The target was a lipid/polyisoprenoid-binding YceI-like domain-containing protein from Flavobacterium, or possibly one domain of it: MSRRTELASAVATIKAKRNGAVPRVGQVELTDKTLYLNVAIKGQGGTVGIVDVNTKREVGVTNFDGNKLNAGRDYIIDSIRILRGSNASANLRNEVWDATHINSNKLFDAAFLNAELRIKQDGNVLTDMPITDLTGDTTNFFRNLSTSPLIRSNMEFEIEIEYPKGVAVATTAEVNVRFEFRVHQAKR

The starting design was a 64-residue minibinder with four helices: SPDEEMFIQLLAAARRAEHEDYEHGLRQFKAVLRRNGYSDAEIERIAAAAKSAGFRRFVRLVFQ

Predicted complex (target, then binder):
């Protein structure tokens, strides 16, 4: 079978299952973007939303603005990492972030290291990963996601940390963390 | 719409495969197809054709 015939067959295979209109490729603008969120985790326990309606954009702290994307902008999550603060600053914009996972784990509270990160929208779990999956890869600073989860525009989403039952980060733990999400922003 | 989401996800995977990380982008590309109901045999044939034609060009041919 020729390459031309194989291409036409592959295209036809996909088209046979399409049943809706889509924008033309040139009408969708893809932009690389890294979303980030600096969090002081001391005293956290149970299930904690780290992004909510009250999250305000502040350069050096977070570029999330609330927990709902603007209309016409979907985010496709490509990869995630967690960094630790190395100087325990009370002011998150003054923190120094360390990507070294082995030394970072020594400075994290055990409750946090045994927690799970969950991204949800509209009752669907988009990403569900143990914290150590995101802190433990020194050869790849971002943990690649193979499923391309999509956060839809104009609908609330949640990013949560679920701590082990009956366990909390000590109130005396001076630990700051930074979540970074590499995304493709699809703007229409 | 599901077709619109599939298009955006395939386009993002195609960009990743062509410009940053071929293996990661290919894995994403196949995962999008699997989630949208294509069999493993279909996915391998589609991915081979997309690799030969160029991933972004392939996505454009499908969704034009």
């Amino acid at each position: 079978m020729s390459r031309r015939t194989e291409l036409a067959s592959a295209v036809a295979t996909i088209k046979a299952k399409r049943n809706g209109a889509v924008p033309r490729v040139g009408q969708v603008e893809l932009t690389d973007k890294t979303l980030y969120l600096n969090v002081a985790i001391k005293g956290q326990g149970g299930t904690v939303g780290i992004v909510d309606v009250n999250t305000k954009r502040e350069v050096g702290v977070t570029n999330f603005d609330g927990n709902k994307l603007n209309a016409g902008r979907d985010y496709i999550i490509d990869s995630i990492r967690i960094l630790r603060g190395s100087n325990a600053s009370a002011n998150l914009r003054n923190e120094v972030w360390d990507a070294t996972h082995i030394n970072s784990n020594k400075l994290f509270d055990a409750a946090f290291l045994n927690a799970e990160l969950r991204i949800k929208q509209d009752g669907n779990v988009l990403t569900d990963m143990p914290i150590t999956d995101l802190t433990g890869d020194t050869t790849n600073f971002f943990r690649n996601l193979s499923t391309s989860p999509l956060i839809r525009s104009n609908m609330e989403f949640e990013i949560e940390i679920e701590y082990p039952k009956g366990v909390a980060v000590a109130t005396t733990a001076e630990v700051n963390v930074r979540f970074e999400f590499r995304v493709h922003q699809a703007k229409r | 719409s599901p077709d619109e989401e599939m298009f955006i996800q395939l386009l993002a995977a195609a960009r990743r495969a062509e410009h940053e990380d071929y293996e990661h982008g290919l894995r994403q590309f196949k995962a999008v197809l699997r989630r949208n109901g294509y069999s493993d045999a279909e996915i391998e044939r589609i991915a081979a054709a997309a690799k030969s034609a160029g991933f972004r060009r392939f996505v454009r041919l499908v969704f034009q």

The site had two main parts. Binder helices 1 and 2 lay against strands and loops, where the target's hydrophobic L30, I76 and L150 sat among its charged D32, D78, R152 and R182. Helices 3 and 4 covered a target helix carrying L7, A10, V11 and I14. Below, residues belong to the binder unless assigned to the target. All structures and outcomes were computed rather than measured, with each effect judged by comparing predicted interfaces.

Trial 1 combined A12N, I46L and F58I, and the variant was expected to be a much weaker binder than the start. A12 had rested against target I76 and H184, while I46 and F58 both covered target A10 and I14. The variant could not be placed reliably. A polar group in a snug spot, or reshaped hydrophobic side chains, may have spoiled the fit.

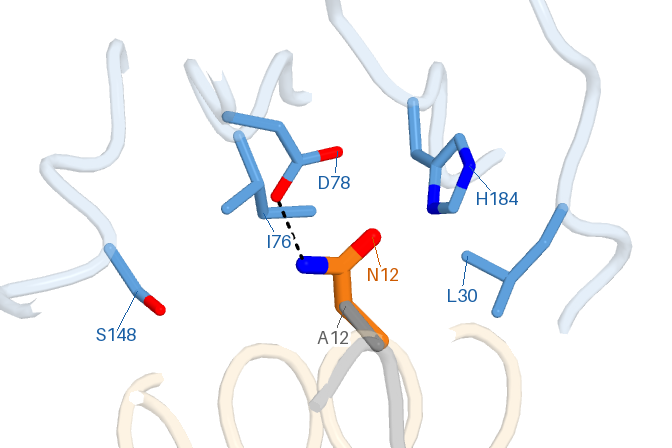
A12N is shown near target I76 and H184, with the old side chain gray, the new one orange and target residues blue. These views use one predicted model apiece and draw its polar contacts as dashes; the text follows the consensus of the predictions, so the two can differ.

In trial 2, L11I and R35K gave what was expected to be a weaker binder than the start. I11 still touched target L30, but K35 lost arginine's hydrogen bond to the backbone of target T147, perhaps because lysine has less reach. Bonds from R15 to target H184 and from H24 to target D78 also disappeared.

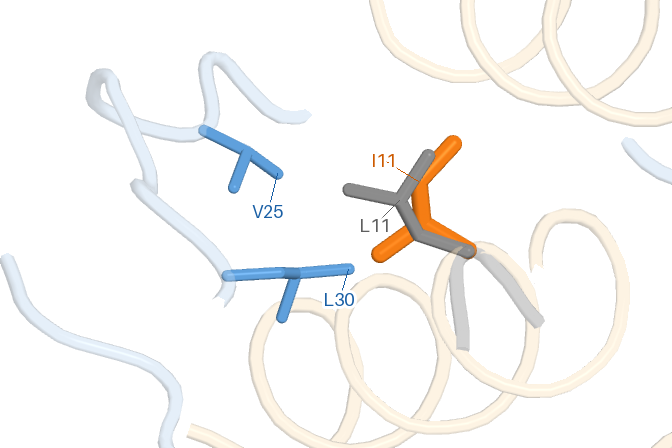
L11I is shown beside target V25 and L30.

Trial 3 made the swaps Q9E, A17M and Y38F, and a much weaker binder was expected. E9 lost glutamine's contact with target I76 and its hydrogen bond to the backbone of target S148. F38 stayed against target T13, I14 and K17 but had no hydroxyl to bond with the backbone there. Position 17 made no lasting contact either way.

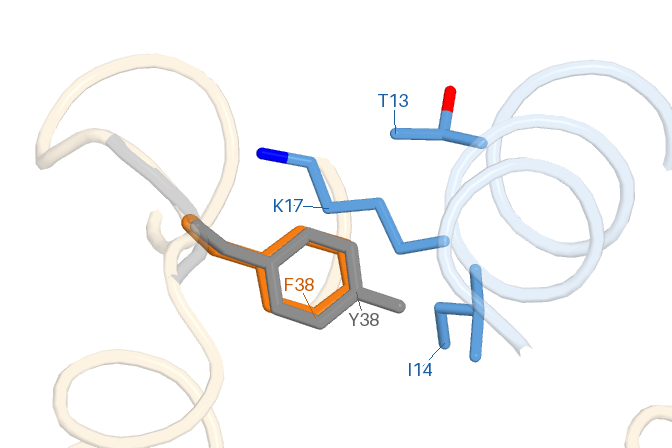
Y38F is shown with target T13, I14 and K17.

With M6E, L33S and I46R, trial 4 was expected to yield a much weaker binder. I46 had sat against target A10 and I14, and M6 and L33 had grazed the latter. No dependable arrangement emerged for the variant. All three swaps put polar or charged groups near a hydrophobic patch, where shedding water would probably be costly.

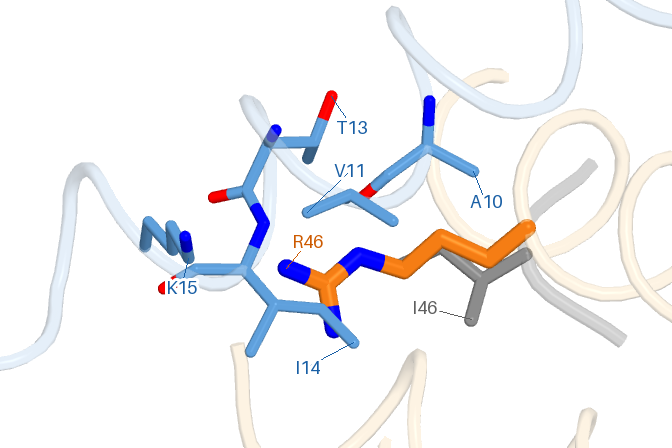
I46R is shown near target A10 and I14, with the variant laid onto the earlier design's pose.

Trial 5 introduced A12I, R16M and Q28Y, and this design was expected to be a far weaker binder. I12 reached target L30, and Y28 lay against target I76, T147 and S148. However, target D78 lost both its salt bridge with R16 and its hydrogen bond with Q28, and I8 left target I76 and A186. The added bulk may have displaced existing packing.

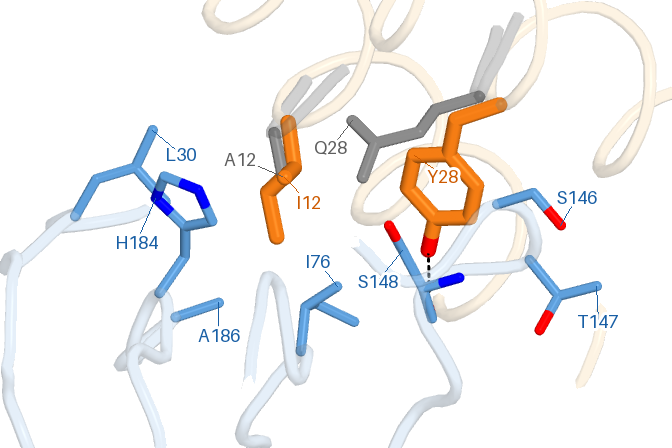
Q28Y and A12I are shown among target L30, I76, S148 and H184.

H24N, G37E and A53M, in trial 6, were expected to make a much weaker binder. The shorter N24 touched target N144 but no longer bonded to target D78. In the binder's loop, E37 lost the backbone hydrogen bond to target K17, possibly because glycine permits turns that other residues resist. M53 touched target L7, as alanine had.

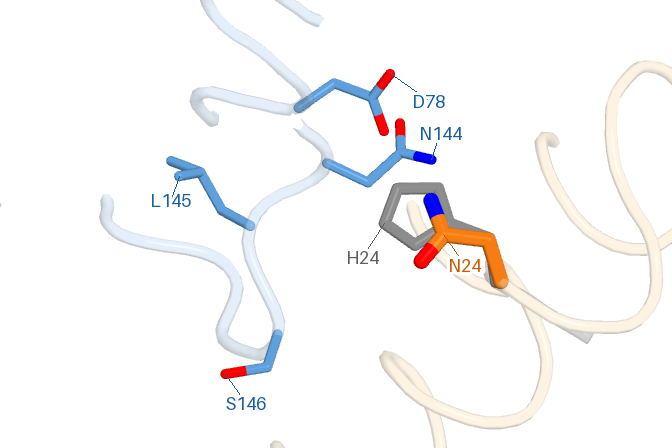
H24N is shown with target D78, N144 and L145.

Trial 7 paired Q9E with E20Q, for an expected weaker binder. E9 again gave up target I76 and the backbone bond to target S148. Glutamine can donate a hydrogen bond whereas charged glutamate cannot, which could explain that loss. Q20 escaped the like charge of target D32 but forfeited a salt bridge with target R182, so either swap could have contributed.

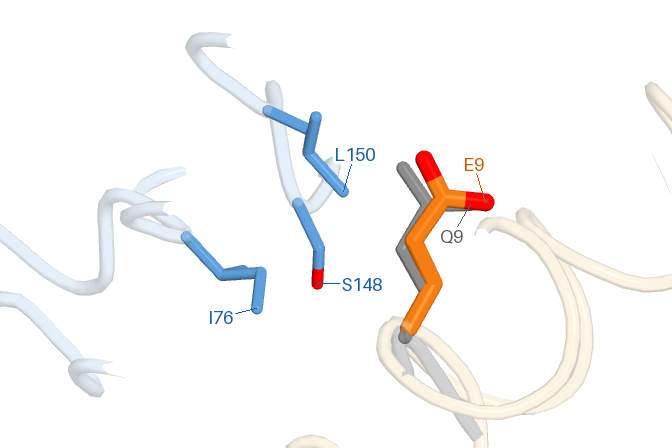
Q9E is shown beside target I76, S148 and L150.

Trial 8 brought D3Y and I46W, and the result was expected to be a much weaker binder. Y3 gained contact with target V22 but lost the bond to the backbone of target N19. W46 spread onto target T13, while Y38 lost both that contact and its bond to the backbone of target I14. The large indole may have crowded the tyrosine.

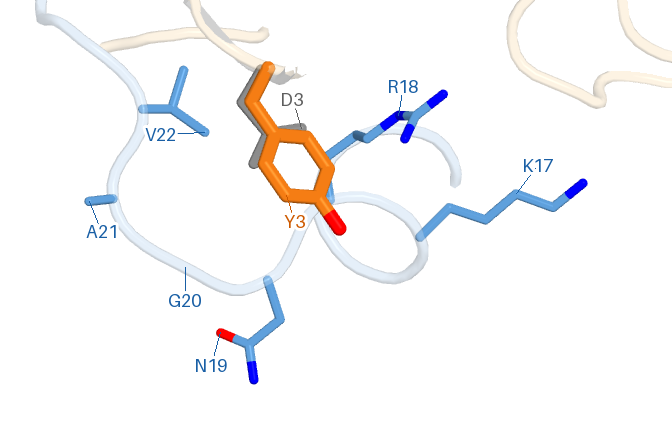
D3Y is shown near target R18, N19 and V22.

Trial 9 combined E5D and A31L, and the variant was expected to be a stronger binder than the start. D5 kept the contact with target L150 and the salt bridge with target R152, despite lying near the like-charged target D74. L31 settled against target S146, which alanine had only brushed. I8 also reached target L150, and S52 bonded to target R3, suggesting a closer overall fit. Both swaps were carried forward in the best design so far.

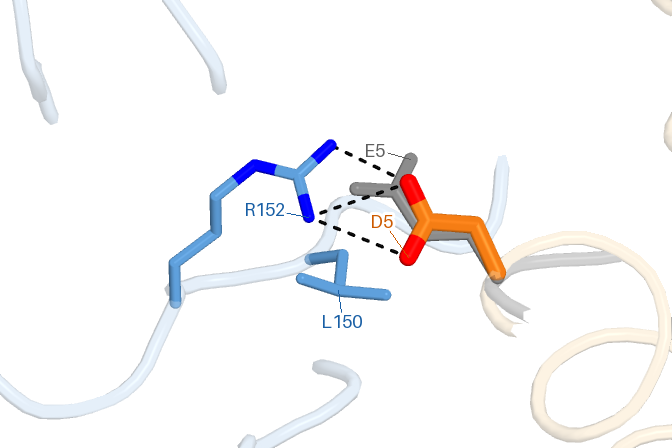
E5D is shown with target L150 and R152.

Adding R16Q and A48R in trial 10 was expected to give a stronger binder. Q16 hydrogen-bonded to target D78 in place of the salt bridge, dropped the bond to target N144, and removed a positive charge from beside target R182. R48 had no persistent target contact in this model. Less repulsion may have helped, but the contacts did not settle which swap mattered. This became the best design so far.

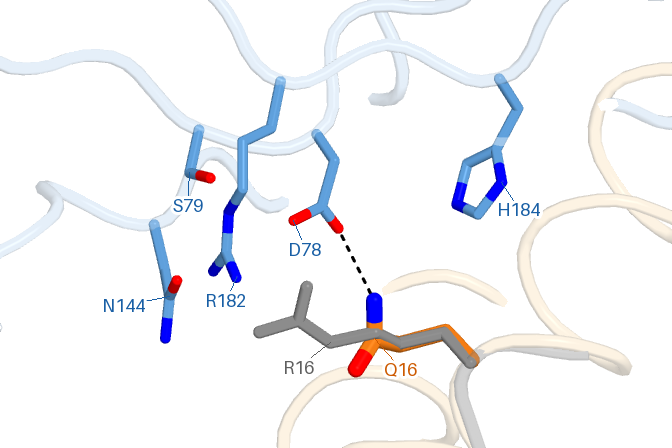
R16Q is shown among target D78, N144 and R182.

Trial 11 tried L11Q and R15H, and the variant was expected to be a much weaker binder than the best design so far. Q11 still met target L30, but set a polar amide against that hydrophobic side chain, probably a poor match. H15 touched the same leucine and replaced the salt bridge to target D32 with a hydrogen bond.

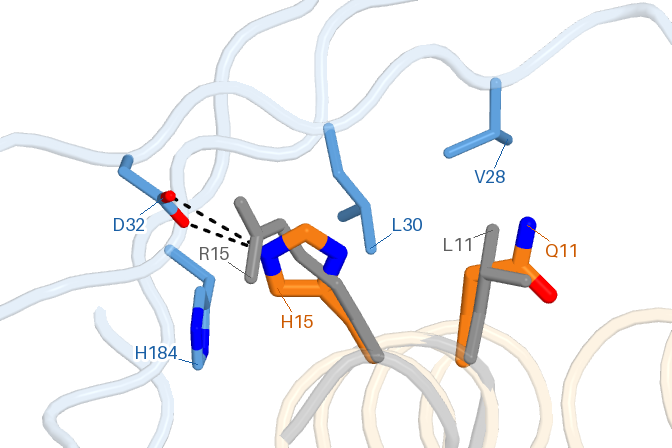
R15H and L11Q are shown beside target L30 and D32.

A weaker binder was expected from Q16S and Q28K in trial 12. Serine scarcely reached target D78, to which Q16 had bonded. K28 formed a salt bridge with that aspartate but lost glutamine's hydrogen bond to the backbone of target L145. The new charge pair apparently did not make up for the lost bonds.

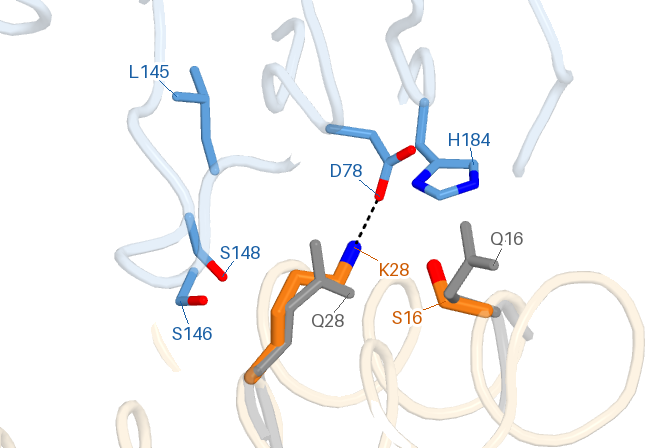
Q28K and Q16S are shown with target D78, L145 and S146.

Trial 13, with L11H and F63L, was expected to produce a weaker binder. H11 remained on target L30, though with a more polar surface. L63 only skimmed target V22, which the phenylalanine ring had covered. F7, I8 and Q9 also lost contacts with target V28, A186 and L150, respectively, hinting that helix 1 sat less snugly.

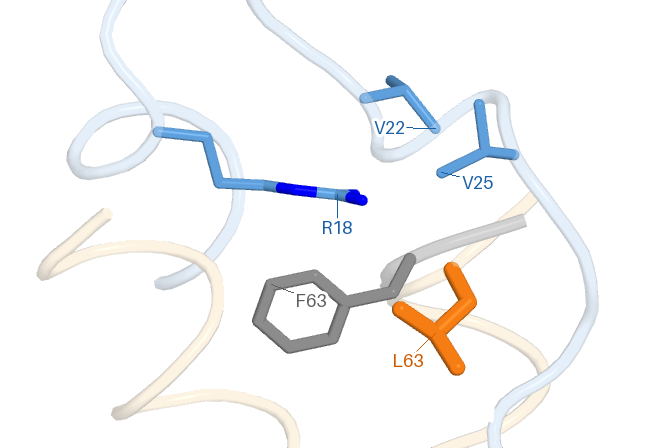
F63L is shown near target R18, V22 and V25.

After R15E and V62I in trial 14, expected binding was about the same, and neither swap was kept. E15 gave up the salt bridge with target D32 and lay against target L30 and H184. I62 held on to target I14 while trading target V11 for target V22. That salt bridge therefore seemed dispensable, unless the new packing offset its loss.

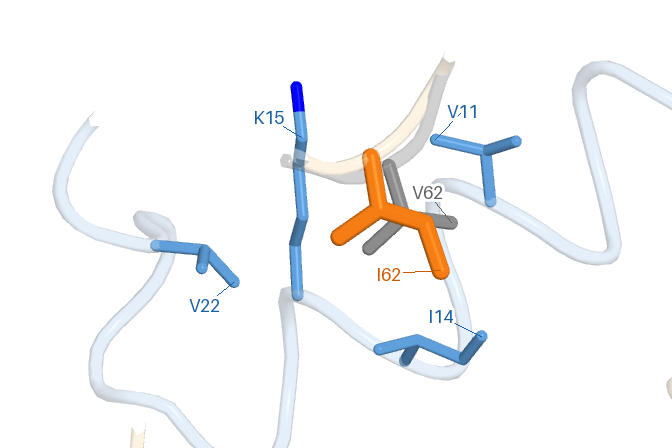
V62I is shown among target V11, I14 and V22.

Trial 15 joined Q9D to Y38F, and the design was expected to be a far weaker binder. Q9 and Y38 had bonded to the target backbone at S148 and I14, respectively. The variant's position on the target was uncertain, but both swaps removed hydrogen-bond donors, and aspartate also shortened a side chain that had lain against target I76 and L150.

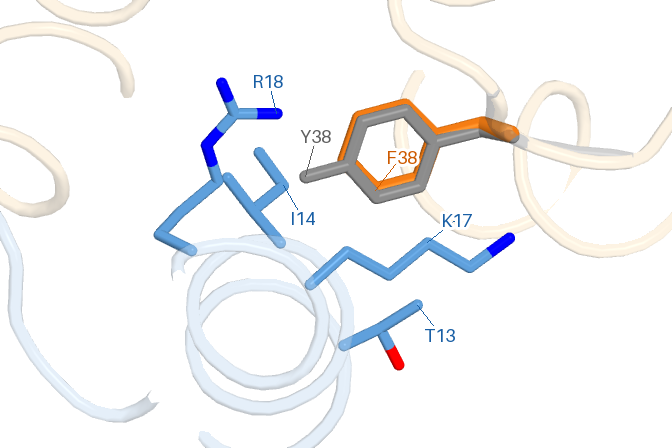
Y38F is shown near target I14 and K17, with the variant laid onto the earlier design's pose.

In trial 16, D3S and D5L were expected to make a much weaker binder. S3 bonded to the backbone of target N19, and L5 stayed against target L150, but the salt bridges to target R18 and R152 were gone. Removing both acids probably left the start of helix 1 poorly matched to these arginines.

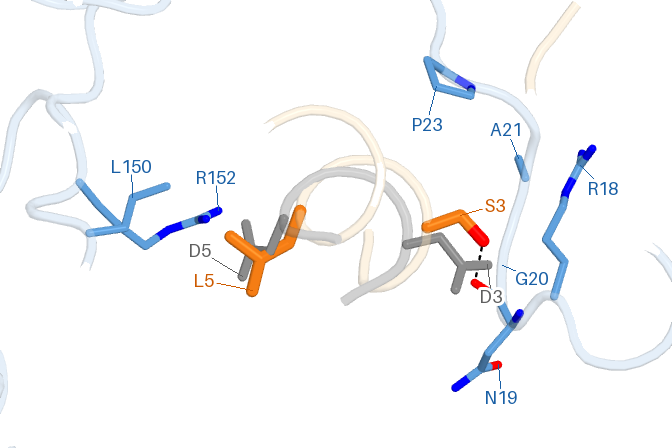
D3S and D5L are shown with target R18, N19, L150 and R152.

Trial 17 combined Q16R, R45L and V62A, and the variant was expected to be a stronger binder. R16 restored the salt bridge to target D78. L45 lay against target E6, S9 and A10, where arginine had hardly made contact. The small A62 left target V11 but kept target I14, and its backbone bonded to target R18. D3 exchanged its salt bridge with that arginine for a bond to the backbone of target N19. Closer seating along the target helix was a plausible cause, though no swap was isolated. All three entered the best design so far.

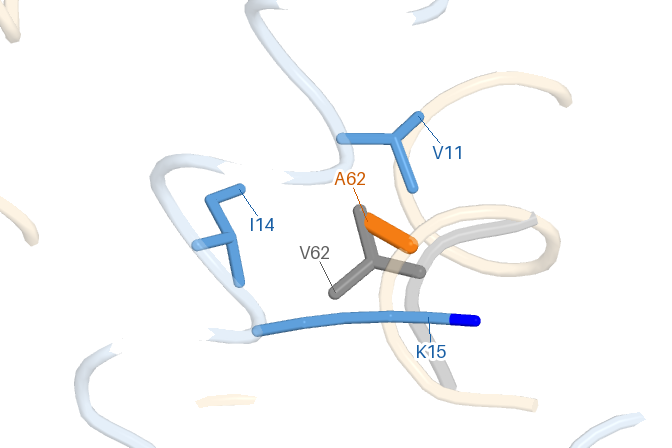
V62A is shown beside target V11, I14 and K15.

Trial 18 made L31A, Y38F and Q64S, and the variant was expected to be about as strong a binder as the best design so far. A31 drew back from target S146, F38 kept its packing without the bond to target I14, and position 64 remained at the fringe. The leucine and the tyrosine hydroxyl thus appeared nonessential in this setting. The swaps were not kept.

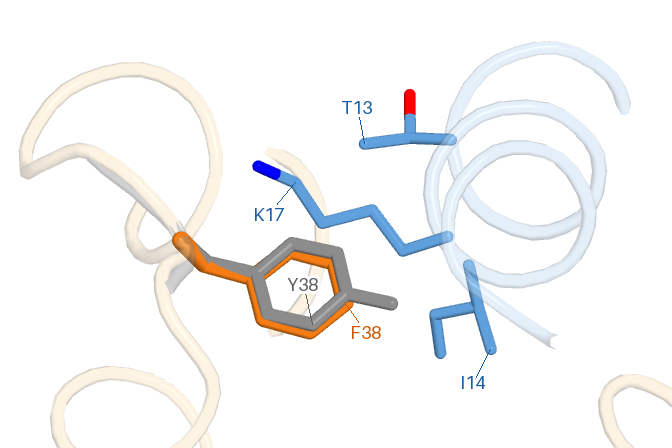
Y38F is shown against target T13, I14 and K17.

The best design overall came from trial 17 and was expected to be a much stronger binder than the start. It carried E5D, A31L, R45L, A48R and V62A, with position 16 back to arginine: SPDEDMFIQLLAAARRAEHEDYEHGLRQFKLVLRRNGYSDAEIELIARAAKSAGFRRFVRLAFQ

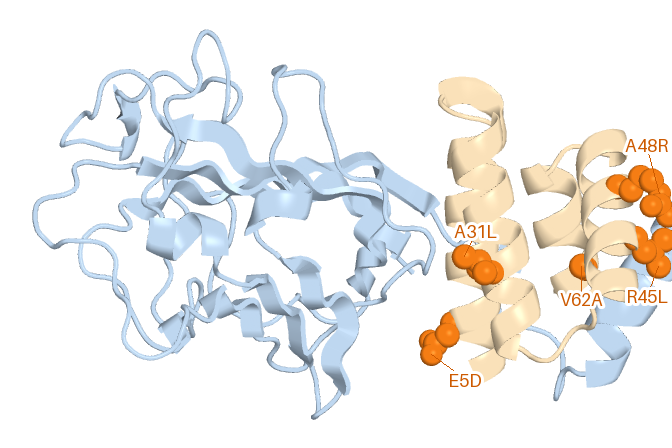
The whole final complex is shown with the target pale blue, the binder pale orange and side chains that differ from the start as orange spheres.

Along the target's strands and loops, the predictions favored hydrophobic F7, I8 and L11, a small A12 against target I76, and acids at positions 3 and 5 near target R18 and R152. They also favored side chains able to donate hydrogen bonds: Q9, Q28 and R35 to the backbone of the target's L145 to S148 loop, and H24, Q28 and either arginine or glutamine at position 16 to target D78. On the helical side, the preferred design offered aliphatic L45 and I46, aromatic rings at positions 38, 58 and 63, glycine at 37 and a small nonpolar residue at 62. R48 paired with target E6 in the final model.

The predictions disfavored variants with an acid at position 9, polar residues at 11, larger residues at 12, a charge or a bulky ring at 46, or fewer polar partners for target D78. Because swaps always came in groups, these preferences remained inferences, but added bulk repeatedly failed to improve predicted binding when existing hydrogen bonds and packing were lost along with it.